The binder covers a patch of the target made of one face of a helix, the loop that follows it and the edge of a neighbouring strand. The target is a DUF4286 family protein from the Bacteroidota/Chlorobiota group, and the binder is a 124-residue nanobody whose three binding loops, CDR1 to CDR3, are carried on a framework.

Target sequence: MIYEVTVRVESHRNGDWVMWIHPHVSRVLATGCFHKATVEQALTNEPADIYEYVIRYSFCHLNDFYRYERDHAAAMRLEGIQFFGNAISATRRLLKQIS

Starting nanobody: DVQLVESGGGLVQPGGSLRLSCAYSGSSLSLLSMDWYRQAPGKERELVAGILLYGPNYADSTNYADSVKGRFTISRDSAKNTVYLQMNSLKPEDTAVYYCNAVVREGSVYELYWGQGTQVTVSS

Predicted structure:
Amino acid sequence: MIYEVTVRVESHRNGDWVMWIHPHVSRVLATGCFHKATVEQALTNEPADIYEYVIRYSFCHLNDFYRYERDHAAAMRLEGIQFFGNAISATRRLLKQIS
Amino acid sequence: DVQLVESGGGLVQPGGSLRLSCAYSGSSLSLLSMDWYRQAPGKERELVAGILLYGPNYADSTNYADSVKGRFTISRDSAKNTVYLQMNSLKPEDTAVYYCNAVVREGSVYELYWGQGTQVTVSS
């Protein structure tokens, strides 16, 4: 199962975000709720002043995600808000692999 | 292929000291963090201390649980991908199984690894 976070970053903060995201993902994984993550840049049709990234966190059981949302999600989201404010925005969804 | 190996646990009297080691034996991937957790019987696993690595040009960042500040010190040997937990002024409430974990990045992929744990017992 995948917890997907799509992040849109204003171009003037992109350099900071690219450096910041590595330790941030590390802290999310260190909670033990997810065992793997990937970070990719979206290359399709973005406004000139916006970069888009997709972070995908892998988990085995839906209860791992519920534990993350209960115990950690607010703190992890606050990290982004405190450092970037309105220069970033995020959307989130859960994905299940077909089969 | 990839392992975390904890060592240095044992039995010690109150007020004593122990030094735990956690060695990451994988390929030369970039480590992002190595953390120590502990779990006492009937308790939830809790963070003890962590070291966050911001890549080759950044200084390491350490974090400690309030219950161990001033008594425990986390450090690393970057040449060996090894993290140490120096535990001083040990108390009976420090008795637990101590686990290390590591977050490793290769390209766009991040992975979490856990060790098997090492027992620390503080008793008269």
């Amino acid at each position: 199962m995948i917890y997907e976070v799509t992040v849109r970053v204003e171009s003037h903060r992109n350099g900071d975000w690219v450096m910041w995201i590595h330790p941030h993902v590390s802290r999310v994984l260190a909670t033990g709720c997810f065992h793997k993550a990937t970070v990719e840049q979206a290359l399709t049709n973005e406004p000139a002043d916006i970069y888009e990234y997709v972070i995908r966190y892998s988990f085995c059981h839906l209860n791992d995600f519920y534990r993350y949302e209960r115990d950690h999600a607010a703190a992890m989201r606050l990290e982004g808000i405190q450092f970037f404010g309105n220069a970033i925005s995020a959307t989130r969804r859960l994905l299940k692999q077909i089969s | 292929d990839v392992q975390l190996v904890e060592s240095g646990g044992g039995l010690v009297q109150p007020g004593g000291s122990l030094r735990l080691s956690c060695a990451y034996s994988g390929s030369s991937l970039s480590l992002l963090s190595m953390d120590w957790y502990r779990q006492a019987p009937g308790k939830e696993r809790e963070l003890v201390a962590g070291i966050l690595l911001y890549g080759p040009n950044y200084a390491d960042s350490t974090n400690y649980a309030d219950s161990v500040k001033g008594r425990f010190t986390i450090s690393r040997d970057s040449a060996k991908n090894t993290v140490y937990l120096q535990m001083n002024s040990l108390k009976p409430e420090d008795t637990a199984v101590y686990y290390c974990n590591a977050v490793v990045r290769e390209g766009s992929v991040y992975e979490l690894y856990w060790g098997q744990g090492t027992q620390v017992t503080v008793s008269s």

All structures and binding outcomes here are computed predictions, and none has been measured in an experiment. Residues are numbered sequentially along each chain, not by an antibody scheme. Every replacement is in the binder, and each design is built from and compared with the working design, the best one so far.

## Design 1: Tyr54Gly

The Tyr54Gly variant shows reduced predicted binding to the target. Tyr54, in CDR2, rests against Pro23 of the target helix, and with glycine there the binder has no reliable placement. Aromatic rings stack well on proline, so the loss probably reflects the missing ring, a more flexible loop, or both.

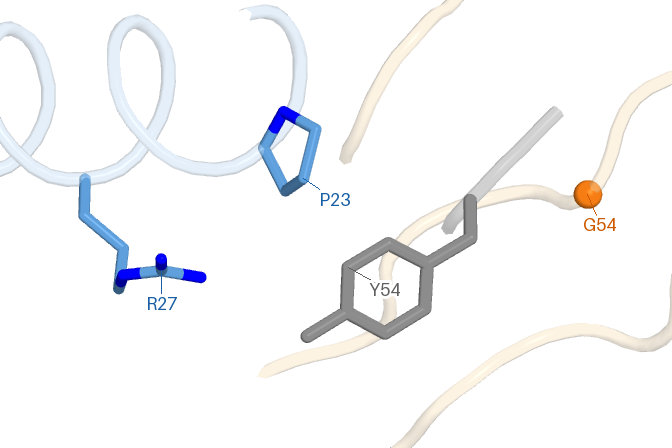
Tyr54Gly beside target Pro23 and Arg27, with the old side chain in gray, the new one in orange and target residues in blue. Throughout, dashed lines are the polar contacts of just the one model drawn; only those that persist from model to model count as bonds in the text.

## Design 2: Ser108Met and Tyr110Ile

Together, Ser108Met and Tyr110Ile are predicted to destabilize the complex greatly. These CDR3 positions pair with the target strand through backbone hydrogen bonds, to Val39 and Ala37 respectively. Ser108 also hydrogen-bonds to target Glu40, while Tyr110 hydrogen-bonds to target His22 and lies against His22, Val25, Ala37 and Val39. The shorter, branched isoleucine may fit poorly between helix and strand, but either replacement could be responsible.

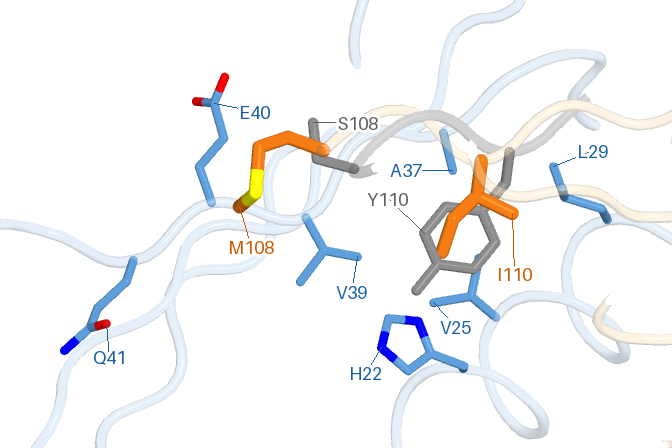
Tyr110Ile and Ser108Met with target His22, Val25, Ala37, Val39 and Glu40.

## Design 3: Val109Thr and Tyr110Leu

The variant with Val109Thr and Tyr110Leu is expected to bind far less tightly than the working design. In CDR3, Val109 leans on target Lys36, and threonine keeps its shape while adding polarity. Leucine lacks both the ring of Tyr110 and its means of hydrogen-bonding to target His22. That looks like the larger change, though no dependable complex emerges to confirm it.

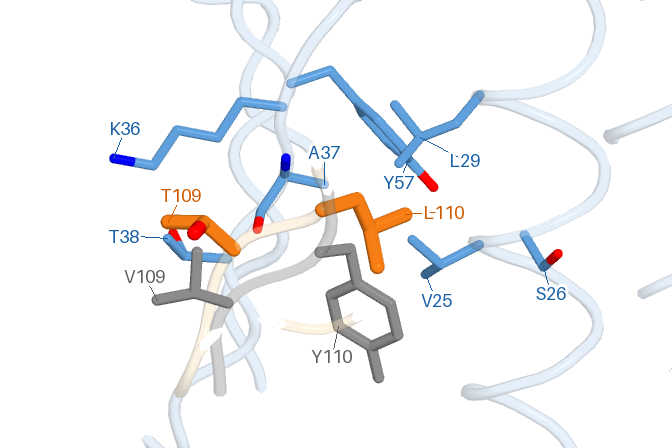
Tyr110Leu and Val109Thr laid onto the working design's pose, near target Val25, Leu29, Lys36 and Ala37.

## Design 4: Tyr58Phe and Tyr110Val

The variant with Tyr58Phe and Tyr110Val shows sharply reduced predicted binding. Tyr58, in CDR2, touches target Met19, which phenylalanine could plausibly do too. Suspicion falls more on the small valine, which is unlikely to span target His22 to Val39 as Tyr110 does.

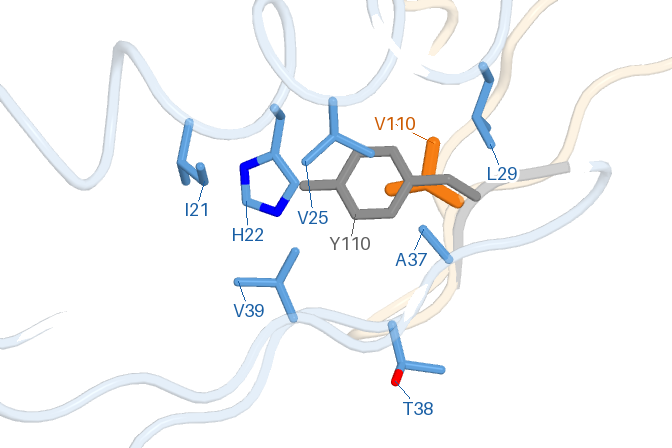
Tyr110Val among target His22, Val25, Ala37 and Val39.

## Design 5: Leu112Arg

Leu112Arg strongly destabilizes the modelled complex. Leu112, in CDR3, sits against target Leu29 and His35 and makes a backbone hydrogen bond with His35. This replacement alone leaves the binder without a trustworthy position, suggesting that a long, charged side chain is a poor match for this partly hydrophobic spot.

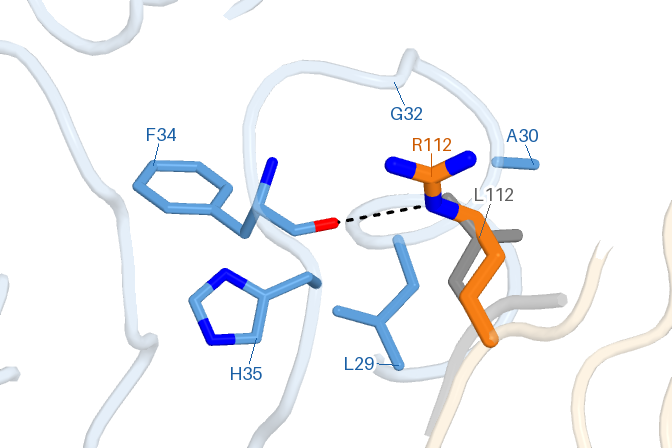
Leu112Arg beside target Leu29, Gly32 and His35.

## Design 6: Asp35Ile and Val109Asp

With Asp35Ile and Val109Asp, the nanobody is predicted to bind much less tightly. Binder Asp35, in CDR1, only grazes target Ala30, while Val109 lies along target Lys36. An aspartate might seem a natural partner for that lysine, but it favors strand structure less than valine does and may loosen the CDR3 pairing. Asp35Ile could also contribute.

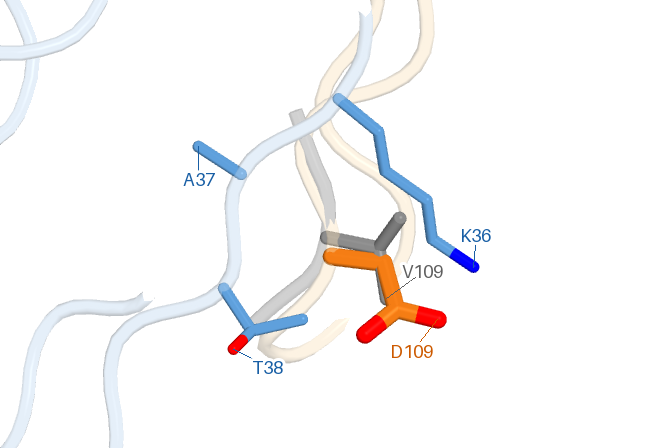
Val109Asp opposite target Lys36, Ala37 and Thr38.

## Design 7: Asn101Phe and Val109Asn

The variant with Asn101Phe and Val109Asn shows greatly reduced binding in the prediction. Asn101, in CDR3, has only a marginal contact with target Ala30, and a bulky ring could crowd that area. Asparagine at binder position 109 gives up the branched, nonpolar group beside target Lys36. The resulting complex is too uncertain to separate these explanations.

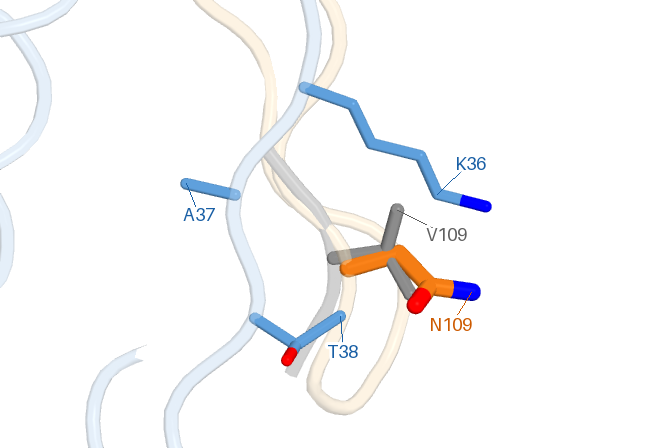
Val109Asn alongside target Lys36, Ala37 and Thr38.

## Design 8: Leu52Ile and Tyr110Asp

The computed outcome of Leu52Ile with Tyr110Asp is a severely destabilized complex. Leu52, in CDR2, contacts target Pro23, and isoleucine is a mild substitute. The likelier cause is the aspartate, which would put a short, charged group where the tyrosine ring covers target Val25, Ala37 and Val39.

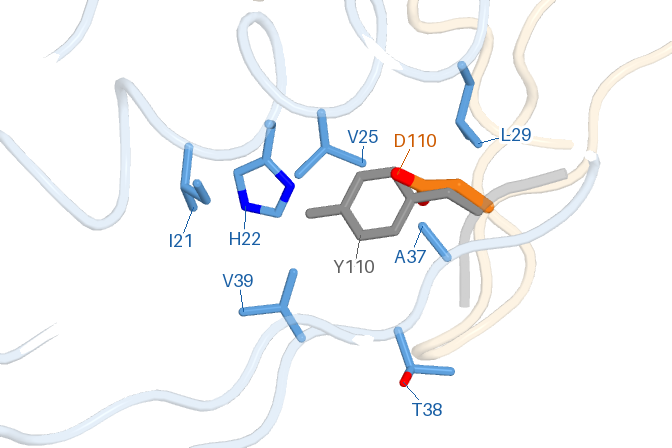
Tyr110Asp among target His22, Val25, Ala37 and Val39.

## Design 9: Leu52Ile and Asn101Thr

The variant with Leu52Ile and Asn101Thr is expected to bind more tightly than the working design. Ile52 keeps the contact with target Pro23, and Thr101 has no steady contact where asparagine brushed target Ala30. The visible gain is elsewhere: binder Tyr37, in the framework, adds hydrogen bonds to the backbone of target Thr31 and Gly32, perhaps because the binder settles a little differently. Both replacements are carried forward.

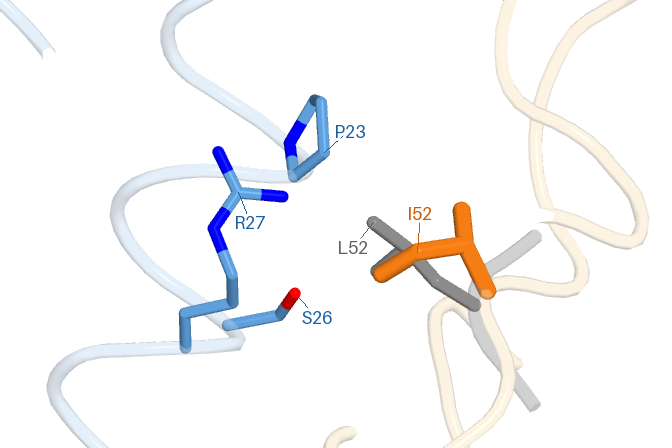
Leu52Ile near target Pro23, Ser26 and Arg27.

## Design 10: Tyr110Phe and Leu112Arg

The variant with Tyr110Phe and Leu112Arg shows far weaker predicted binding. Phenylalanine keeps the ring but cannot make the tyrosine's hydrogen bond to target His22, and arginine displaces the leucine beside target Leu29 and His35. Since Leu112Arg is very damaging alone in design 5, this result says little about phenylalanine.

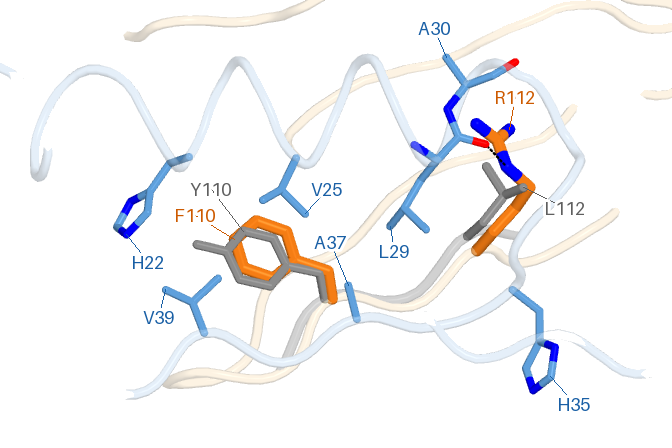
Tyr110Phe and Leu112Arg with target His22, Val25, Leu29 and His35.

## Design 11: Ser33Pro and Tyr110Thr

Ser33Pro with Tyr110Thr is predicted to destabilize the complex heavily. Ser33, in CDR1, only skims target Ser26 in the working design, but proline could distort its loop. Threonine is probably too short to replace the contacts of Tyr110 with target His22, Val25 and Val39. Either or both may matter.

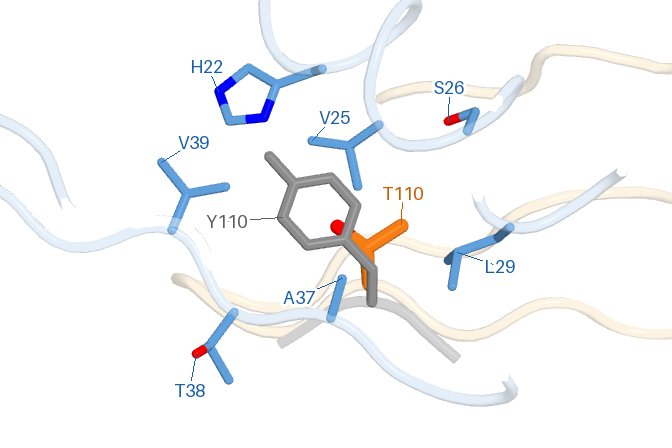
Tyr110Thr among target His22, Val25, Ala37 and Val39.

## Design 12: Leu32Lys and Leu112Arg

The variant with Leu32Lys and Leu112Arg is expected to bind far less tightly. Two nonpolar side chains become positively charged: Leu32 of CDR1, next to target Ser26, and Leu112, next to target Leu29 and His35. The arginine could account for the loss by itself, so the effect of the lysine is unknown.

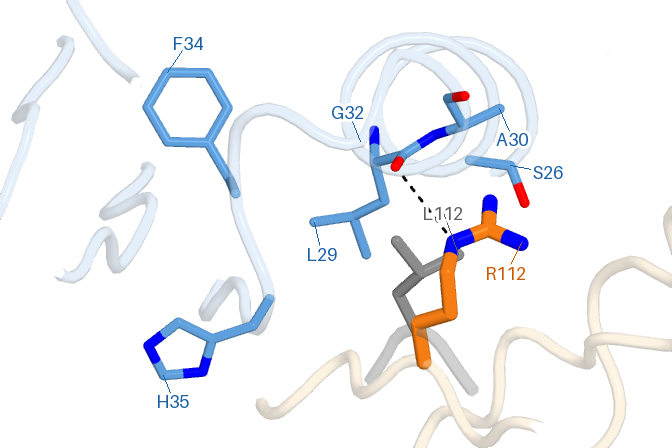
Leu112Arg near target Leu29, Ala30, Gly32 and His35.

## Design 13: Ile52Glu and Tyr110Phe

The variant with Ile52Glu and Tyr110Phe shows improved predicted binding. Where Ile52 touched target Pro23, Glu52 lies against target Arg27 and forms a salt bridge with it. Phe110 loses the hydrogen bond to target His22 but keeps the packing with His22, Val25, Ala37 and Val39 and the backbone bond to Ala37. Binder Val103 also gains a contact with target Ala30.

The new charge pair is a plausible source of the gain, although it is not tested alone, and the tyrosine hydroxyl appears dispensable. Both replacements enter the working design.

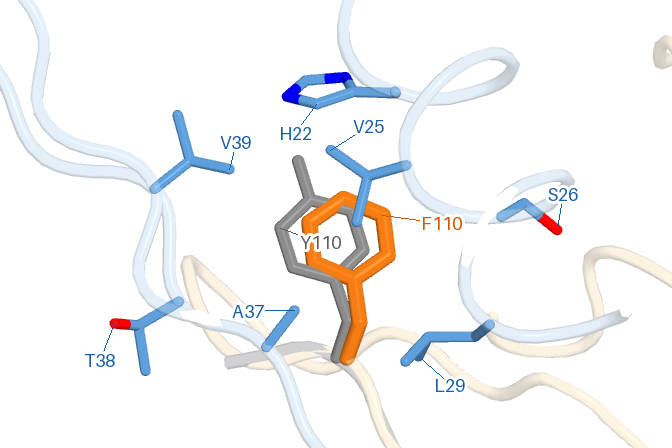
Tyr110Phe among target His22, Val25, Ala37 and Val39.

## Design 14: Ser33Ile

Ser33Ile stabilizes the modelled complex. In the working design this CDR1 serine hydrogen-bonds to target Ser26, whereas isoleucine spreads across target Ser26, Arg27 and Ala30. Covering more of the helix face seems to be worth more than a polar bond that water could equally supply. The replacement is kept.

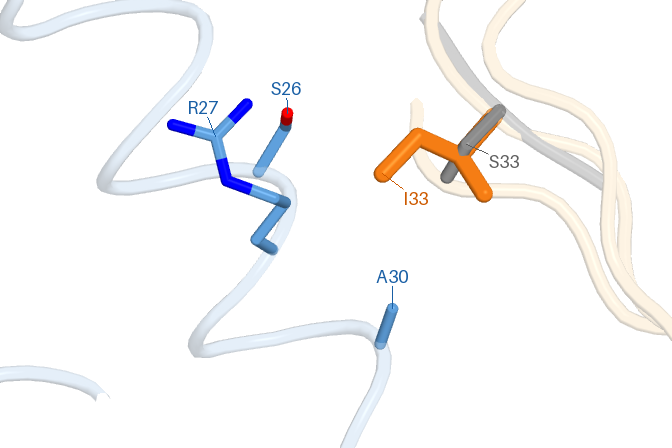
Ser33Ile against target Ser26, Arg27 and Ala30.

## Design 15: Ile33Phe and Leu112Ile

With Ile33Phe and Leu112Ile, the nanobody is predicted to bind much less tightly. Phenylalanine may be too large for the space Ile33 fills over target Ser26, Arg27 and Ala30. Leu112 now rests on target Gly32 and His35, and isoleucine, which branches closer to the main chain, might disturb that fit. No credible bound arrangement is found, and the cause stays open.

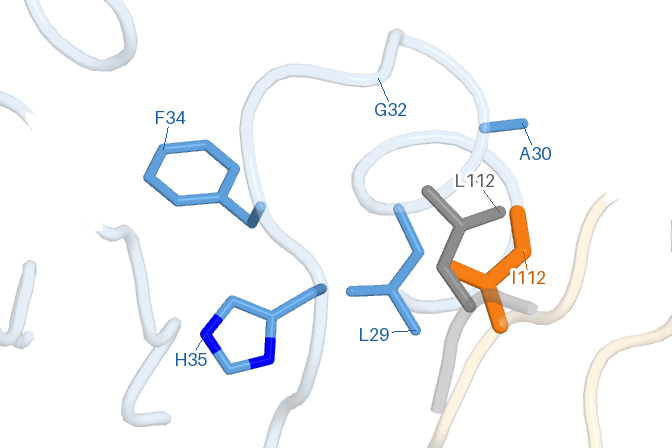
Leu112Ile beside target Leu29, Gly32 and His35.

## Design 16: Leu32Met and Ser108Pro

The variant with Leu32Met and Ser108Pro shows improved binding in the prediction. The longer, flexible Met32 keeps the leucine's contact with target Ser26 and also reaches His22. Pro108 preserves the backbone hydrogen bond with target Val39, and its ring may stiffen CDR3 in a suitable shape. Neither can be credited separately, and both are carried forward.

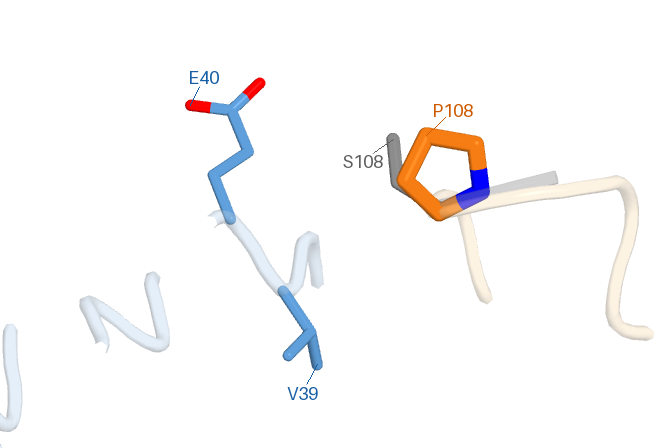
Ser108Pro next to target Val39 and Glu40.

## Design 17: Phe110Gly

The predicted outcome of Phe110Gly is a greatly destabilized complex. Glycine removes the side chain lying against target His22, Val25, Ala37 and Val39, and the binder can no longer be placed with confidence. It could in principle still bond to the backbone of target Ala37, so the pairing apparently needs the support of a side chain here.

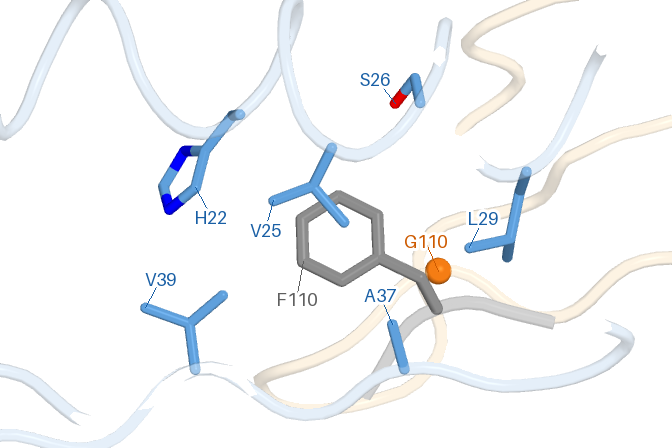
Phe110Gly laid onto the working design's pose, with target His22, Val25, Ala37 and Val39.

## Design 18: Phe110Gln

The Phe110Gln variant is expected to bind about as well as the working design. Glutamine keeps the backbone bond to target Ala37 and trades the ring's broader packing for contacts with target Val25 and Ser26, plus hydrogen bonds to the backbone of His22 and Ser26. Binder Arg105 gains a hydrogen bond to target His22, and binder Glu111 a contact with target Lys36. A neutral side chain that reaches the helix can thus apparently stand in for the ring. With no clear gain, Phe110 stays.

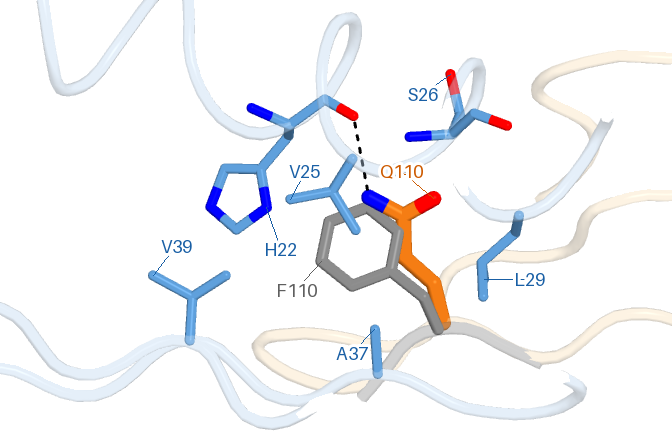
Phe110Gln among target His22, Val25, Ser26 and Ala37.

## The final design

The best overall is design 16, which is predicted to bind far better than the start and has a confidently modelled interface. It carries Leu32Met, Ser33Ile, Leu52Glu, Asn101Thr, Ser108Pro and Tyr110Phe.

Final sequence: DVQLVESGGGLVQPGGSLRLSCAYSGSSLSLMIMDWYRQAPGKERELVAGIELYGPNYADSTNYADSVKGRFTISRDSAKNTVYLQMNSLKPEDTAVYYCTAVVREGPVFELYWGQGTQVTVSS

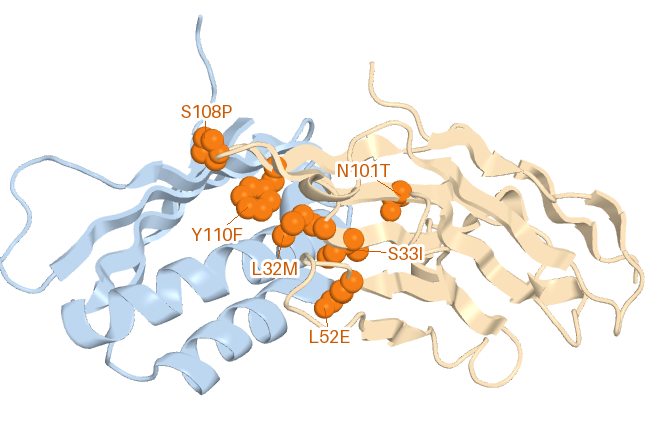
The whole final complex, with the target in pale blue, the binder in pale orange and the side chains that differ from the start as orange spheres.

## What this target wants from a binder

Along the target strand, the predictions favor backbone pairing of binder positions 108, 110 and 112 with target Val39, Ala37 and His35. Position 110 does best with a side chain that reaches across to the helix, whether tyrosine, phenylalanine or hydrogen-bonding glutamine. Leucine suits 112, valine suits 109, and proline fits at 108.

On the target helix, they favor medium-sized nonpolar residues at binder positions 32 and 33, a glutamate at 52 facing target Arg27, and Tyr54 over target Pro23. The binder framework also takes part, with Tyr37 bonding to the backbone of target Ala30 and Thr31, and Glu44 pairing with target Arg70 despite the nearby like charge of Asp71. Neither framework position is tested by replacement.

The clearest things to avoid are glycine at binder position 54 or 110 and arginine at 112, each of which lowers predicted binding alone. Aliphatic or short polar residues at 110, polar residues at 109, proline or phenylalanine at 33 and isoleucine at 112 also accompany large predicted losses, but only in paired replacements, so those warnings are less certain.